User: The target is a response regulator from Algoriphagus: MLPKKIIAIDDDPICILITKKLLEKSGLIGEGVSFKSFNSPREGLTHLINELSFSKGEVILILDINMPELSGFDILNEIKSEFTDNLHVFMLTSSISMAHREMANEYKLIKGYFNKPLNKESIEILKTYLSK

The starting binder is a nanobody, numbered sequentially along its chain: EVQLVESGGGLVQAGGSLGLSCSASGLTSRLFVLGWYRQAPGKQREFVARISIYGNTEYADTVKGRFTISRDNAKNTVYLQMNSLKPEDTAVYYCSSQNLRREEYWGQGTLVTVSS

This is the structural model for those sequences.
Amino acid sequence: MLPKKIIAIDDDPICILITKKLLEKSGLIGEGVSFKSFNSPREGLTHLINELSFSKGEVILILDINMPELSGFDILNEIKSEFTDNLHVFMLTSSISMAHREMANEYKLIKGYFNKPLNKESIEILKTYLSK
Amino acid sequence: EVQLVESGGGLVQAGGSLGLSCSASGLTSRLFVLGWYRQAPGKQREFVARISIYGNTEYADTVKGRFTISRDNAKNTVYLQMNSLKPEDTAVYYCSSQNLRREEYWGQGTLVTVSS
Repeated sequence: MLPKKIIAIDDDPICILITKKLLEKSGLIGEGVSFKSFNSPREGLTHLINELSFSKGEVILILDINMPELSGFDILNEIKSEFTDNLHVFMLTSSISMAHREMANEYKLIKGYFNKPLNKESIEILKTYLSK
Repeated sequence: EVQLVESGGGLVQAGGSLGLSCSASGLTSRLFVLGWYRQAPGKQREFVARISIYGNTEYADTVKGRFTISRDNAKNTVYLQMNSLKPEDTAVYYCSSQNLRREEYWGQGTLVTVSS
């Protein structure tokens, strides 16, 4: 079984902590599934590309939209022409903008669009991408 | 068209050192992994080392501590410094490139012979 990873990129450390705790409580993080998070969009992007370069396992990216220097969409634009089928992106955002939701529909990489914080429905959707 | 050209192979005594280089041209992707594989006579091609565009590296267990991979992104060139060479390192060494879509490209190889 190839290892699976959840990567979170969000400039808000409180949101990252809540997300991590909810994933731990739900059993999504554990044997065979690791979690790593980044407050810096640039550091997160570098790590994501290194993971996609070497990993053959499934990668879930939990991605905020509004971040300083690089938005979530800026990050996706760096990889969308290069992506693999083993990357699944889920937006997790406080944004209520219809324009952001419409923009997200243009990205095949994006498998879900969630409002903060993760709820039970969102977690069940994530489980389907971590199981066979 | 993608071309990978190796150089630096040759004959070296056991315990010696040798540096390989590989020039990549015609790559159509921005985010690619460069690497080295080798094939000894009568054996399957095996992984040696690889390096991401941001410099993250992986090595086969058999070469860890003896071989060092590096790259120059401005020249699209990957290097393999081989130290403490053993007769078991004798092989044709192939340069490789792989994009995130897992499309692979290979050079024609350069022979390294390690004499006892």

Reply: All structures and binding effects discussed here are computed predictions, not measurements.

User: Real talk, is changing the binder's arginine 50 to methionine bad news for binding?

Reply: Yes, predicted binding suffers badly. Arg50, in CDR2, lies against the target's Phe54 and hydrogen bonds to its backbone. Methionine cannot donate that bond, which may be why this variant has no reliably modelled binding position. The starting design remains the current lead.

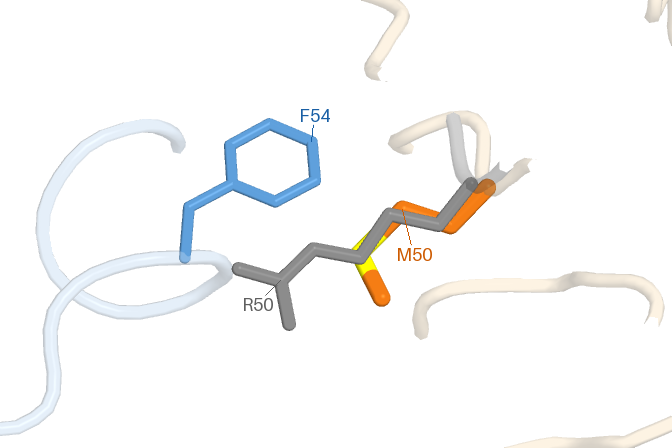
Arginine 50 to methionine, with the old side chain in gray, the new one in orange and the target's Phe54 in blue. Each close-up shows one of several predicted models, with close polar atoms joined by dashes; the description keeps to bonds found in a majority of the models.

User: Assume asparagine 56 to alanine is introduced. Is binding predicted to drop?

Reply: No, it's predicted to rise. In CDR2, both side chains rest against the target's Asn50 and Phe54, so the contacts alone don't explain the gain. Alanine may fit there without burying a polar amide. This variant becomes the current lead.

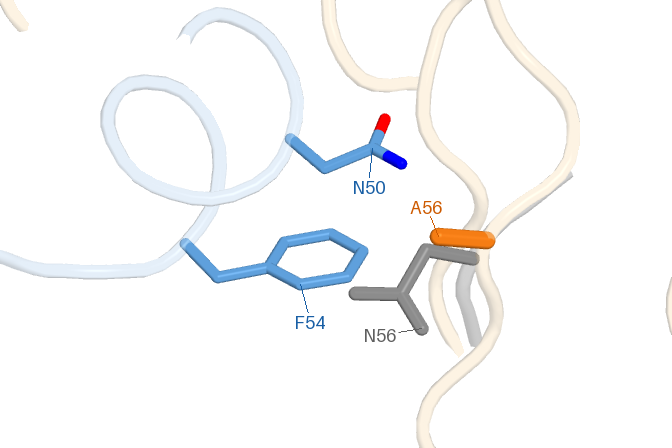
Asparagine 56 to alanine, beside the target's Asn50 and Phe54.

User: State whether leucine 34 to methionine is favourable or unfavourable for binding.

Reply: Neither; it looks neutral in the prediction. Neither residue at this CDR1 position keeps in contact with the target. The binder's Leu100 loses its contact with the target's Ser53, at no apparent cost. The edit is not kept.

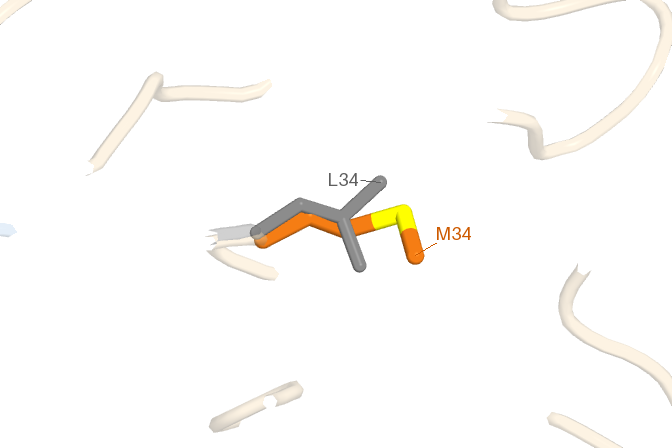
Leucine 34 to methionine, with no target residue near enough to draw.

User: Is threonine 57 to arginine bad news for binding?

Reply: No, the prediction is neutral news. Both residues only graze the target's Phe54 from CDR2, and the added charge finds no partner. The current lead keeps Thr57.

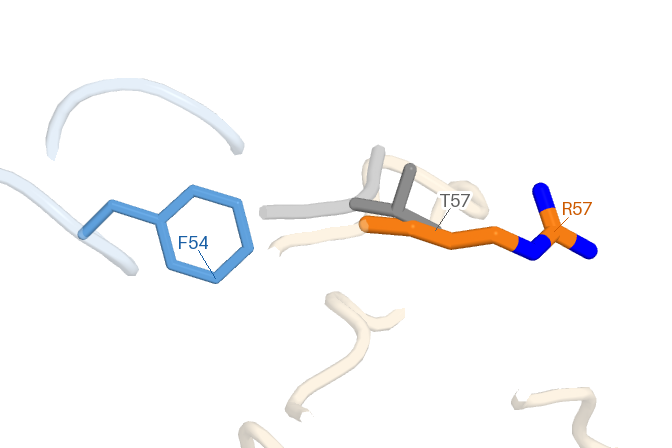
Threonine 57 to arginine, near the target's Phe54.

User: Suppose we change leucine 31 to lysine. Is binding predicted to drop?

Reply: Yes, it's predicted to drop. Leu31, in CDR1, sits against the target's Ile49 and Glu82, and its backbone hydrogen bonds to Glu82. Lysine makes no lasting contact, perhaps because its charge is poorly suited to the nonpolar Ile49. The binder's Phe32 now meets both target residues, but its Arg30 loses a backbone hydrogen bond to Glu82. Leu31 stays.

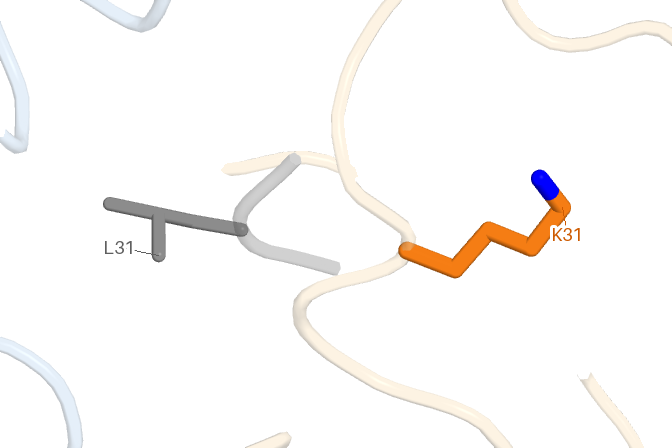
Leucine 31 to lysine, with the old binder overlaid on the new pose and no target residue close enough to show.

User: Is arginine 30 to tyrosine favourable or unfavourable for binding?

Reply: Unfavourable, as modelled. Arg30, in CDR1, forms a salt bridge with the target's Glu78 and hydrogen bonds to that residue's backbone, while its own backbone bonds to the target's Glu82. Tyrosine merely brushes these glutamates, which suggests that this acidic patch prefers a positive charge. Although the binder's Phe32 gains contact with Glu82, its Leu31 comes away from the target's Ile49 and Glu82, and its Leu100 from the target's Ser53. Arg30 stays.

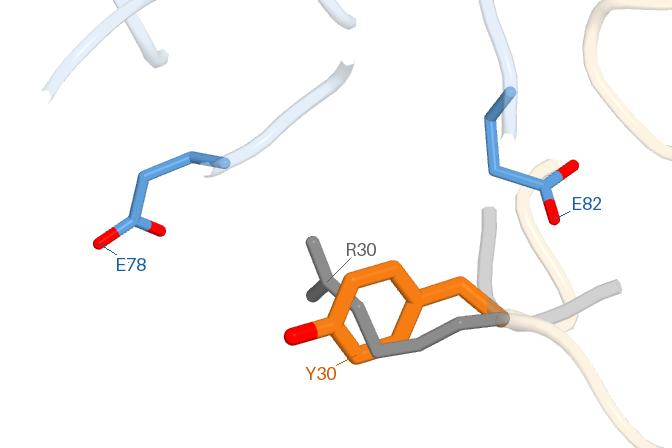
Arginine 30 to tyrosine, with the target's Glu78 and Glu82.

User: Real talk, does leucine 100 to valine spell trouble for binding?

Reply: Yes, predicted binding suffers. From CDR3, Leu100 nestles against the target's Leu52, Ser53 and Glu82. Valine is also hydrophobic but seems too short, as it only skims Glu82. The binder's Arg30 also loses its hydrogen bond to the backbone of the target's Glu78. The current lead is unchanged.

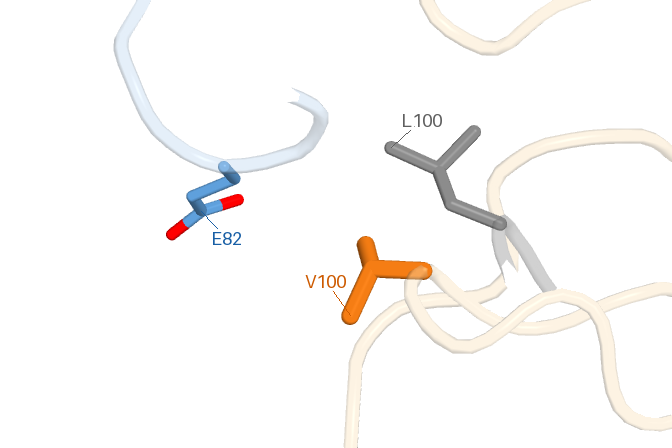
Leucine 100 to valine near the target's Glu82, with the old binder overlaid on the new pose.

User: Assume arginine 102 to proline is introduced. Is binding expected to fall?

Reply: Yes, it's expected to fall sharply. Arg102, in CDR3, hydrogen bonds to the target's backbone at Leu52, Ser53 and Ser55, where a helix gives way to a loop. With proline, the binder cannot be placed with confidence. Proline donates no hydrogen bonds and restricts the backbone, and either property could be responsible. Arg102 stays.

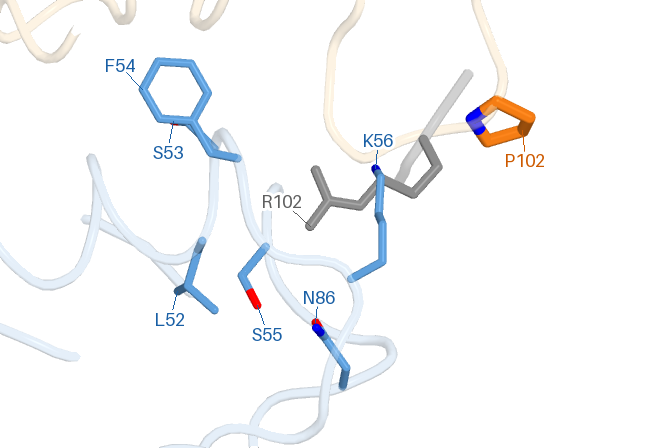
Arginine 102 to proline, with the target's Leu52 through Lys56 and Asn86.

User: State whether isoleucine 53 to serine is favourable or unfavourable.

Reply: Favourable for predicted binding. Ile53, in CDR2, makes only glancing contact with the target's Ile49, and serine has no persistent contact, so no new interaction explains the gain. A small polar residue may simply suit this loop better. The edit joins Ala56 in the current lead.

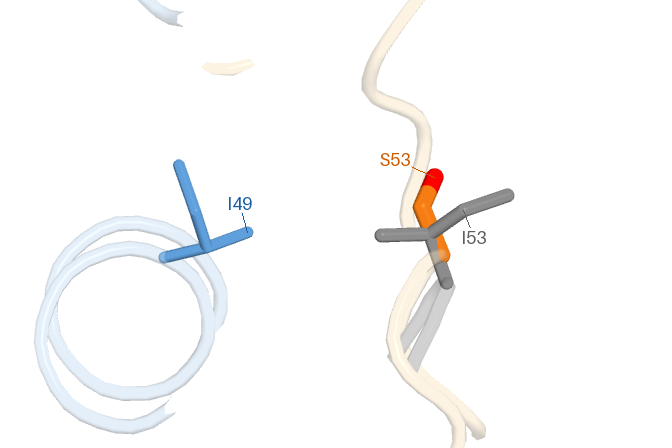
Isoleucine 53 to serine, near the target's Ile49.

User: Is alanine 56 to valine bad news for binding?

Reply: Yes, modelled binding suffers greatly. Valine touches the target's Asn50 and Phe54 as alanine does, so the contacts offer no explanation. Since asparagine is tolerated in the starting design, the trouble may be valine's branching next to the backbone more than its size. Ala56 stays.

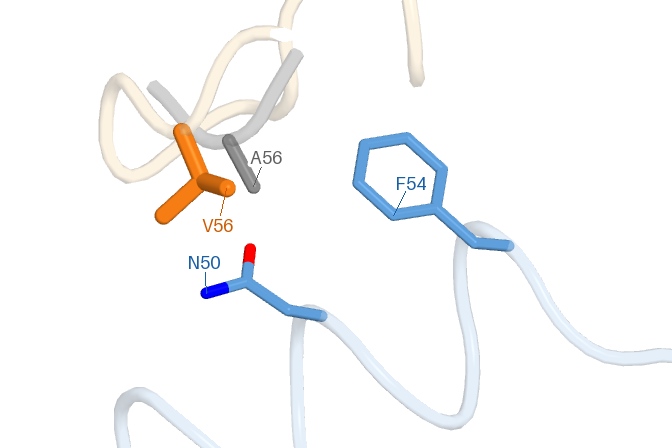
Alanine 56 to valine, beside the target's Asn50 and Phe54.

User: Suppose the edit is tyrosine 54 to isoleucine. Is binding predicted to drop?

Reply: Yes, a drop is predicted. The binder's Tyr54, in CDR2, lies along a target helix at Thr46 and Ile49. Isoleucine keeps those contacts and also reaches the target's Asn50, but may crowd that polar amide without offering it a hydrogen bond. The edit is not carried forward.

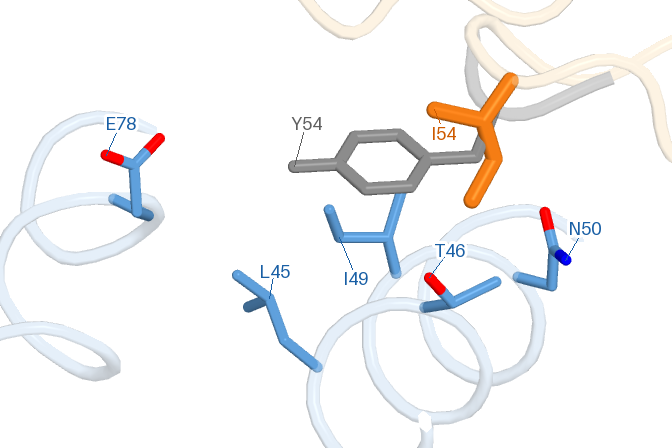
Tyrosine 54 to isoleucine, with target residues including Thr46, Ile49 and Asn50.

User: Is tyrosine 54 to threonine favourable or unfavourable for binding?

Reply: Favourable, according to the prediction. Threonine keeps tyrosine's contacts with the target's Thr46 and Ile49, and both touches and hydrogen bonds to the target's Asn50. Isoleucine reaches the same residues without that bond, so threonine's hydroxyl is a plausible source of the gain. The binder's Ala56 no longer touches Asn50. The current lead now carries Ser53, Thr54 and Ala56.

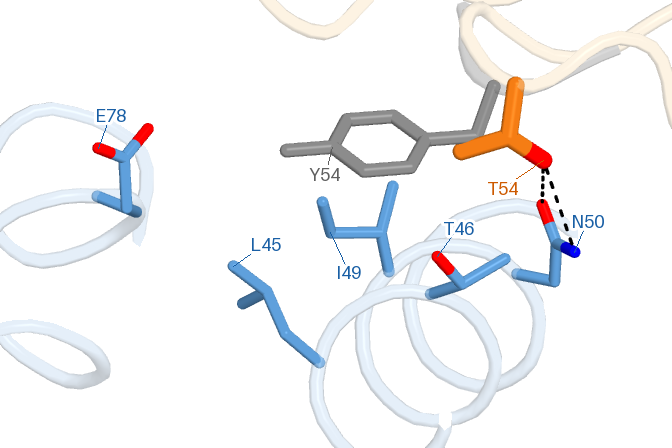
Tyrosine 54 to threonine, with target residues including Thr46, Ile49 and Asn50.

User: Real talk, is leucine 100 to asparagine bad news?

Reply: Yes, predicted binding suffers severely. Asparagine gives up leucine's contacts with the target's Leu52, Ser53 and Glu82, instead touching Phe83 and hydrogen bonding to its backbone. The binder shifts, bringing its Arg30 against the target's Ile49 and its Leu31 against Leu52. Its Arg30, Arg50 and Arg102 lose hydrogen bonds to the target's backbone at Glu78, Phe54 and Leu52, respectively, which probably outweighs the new contacts. Leu100 stays.

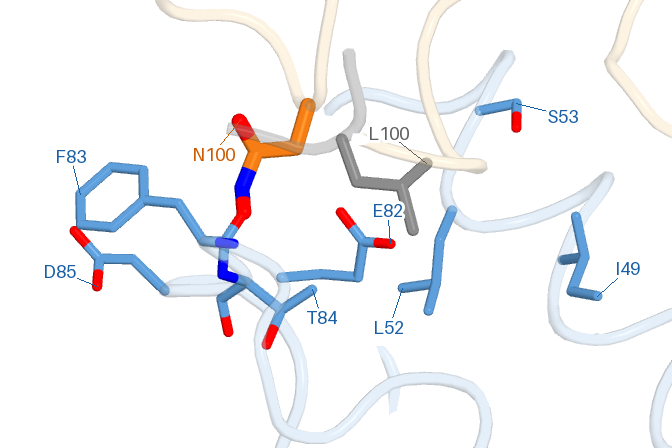
Leucine 100 to asparagine, with target residues including Leu52, Ser53, Glu82 and Phe83.

User: Assume leucine 100 to histidine is introduced. Is binding predicted to drop?

Reply: Yes, it's predicted to drop steeply. Histidine keeps contact with the target's Glu82 but not Leu52 or Ser53. Glu82 in turn loses its hydrogen bonds with the binder's Ser29 and the backbone of Arg30, along with its contact with Leu31. Taken with valine and asparagine, this suggests that the site needs both leucine's reach and its nonpolar character. The current lead stands.

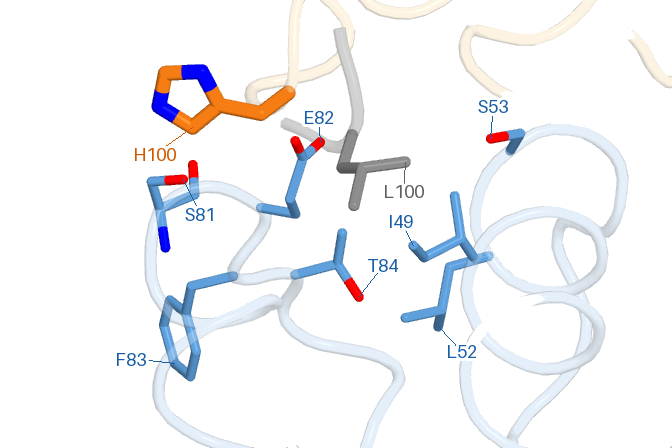
Leucine 100 to histidine, with target residues including Leu52, Ser53 and Glu82.

User: State whether serine 29 to phenylalanine is favourable or unfavourable for binding.

Reply: Strongly unfavourable, as computed. Ser29, in CDR1, hydrogen bonds to the target's Glu82, while the variant yields no dependable model of the complex. The missing hydroxyl or the bulky ring could be the cause. Ser29 stays.

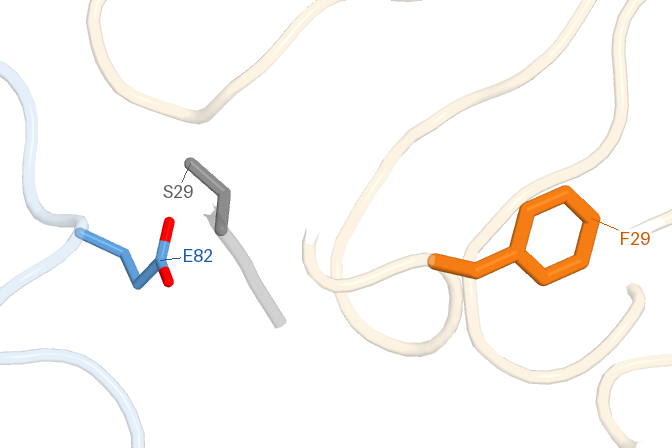
Serine 29 to phenylalanine near the target's Glu82, with the variant overlaid on the earlier design's pose.

User: Which design is best overall?

Reply: The current lead, which combines isoleucine 53 to serine, tyrosine 54 to threonine and asparagine 56 to alanine. It is predicted to bind far better than the starting design, and its interface is modelled with confidence.

Its sequence is: EVQLVESGGGLVQAGGSLGLSCSASGLTSRLFVLGWYRQAPGKQREFVARISSTGATEYADTVKGRFTISRDNAKNTVYLQMNSLKPEDTAVYYCSSQNLRREEYWGQGTLVTVSS

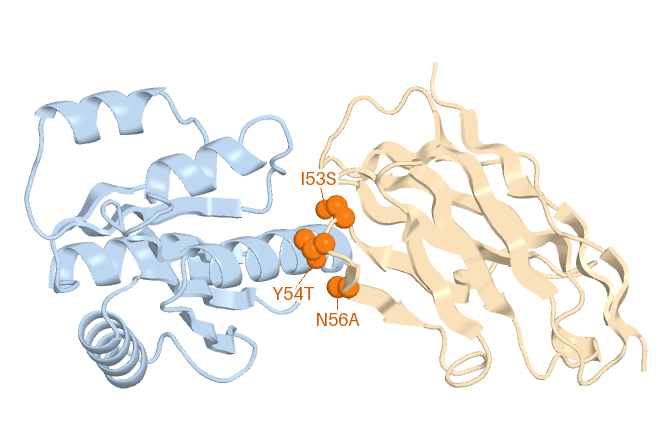
The final complex, with the target in pale blue, the binder in pale orange and the side chains that differ from the start as orange spheres.

User: What does this target want from a binder?

Reply: In CDR1, the predictions favour a small hydroxyl-bearing Ser29 and a positive Arg30 facing the target's Glu82 and Glu78, with a nonpolar Leu31 against its Ile49 and Ile79. In CDR3, they favour Leu100 filling the space by the target's Leu52, Ser53 and Glu82, and Arg102 donating hydrogen bonds to the backbone at the helix end.

In CDR2, they favour Arg50 holding the target's Phe54, which the binder's Val33, Ser52 and Glu58 also touch, though no variant tests those positions. The predicted gains come from smaller side chains in this loop: serine at 53, alanine at 56, and a threonine at 54 that hydrogen bonds to the target's Asn50.

The predictions argue against the uncharged replacements tried for the binder's Arg30, Arg50 and Arg102. They also disfavour phenylalanine at 29, lysine at 31, isoleucine at 54, valine at 56, and a shorter or more polar side chain at 100.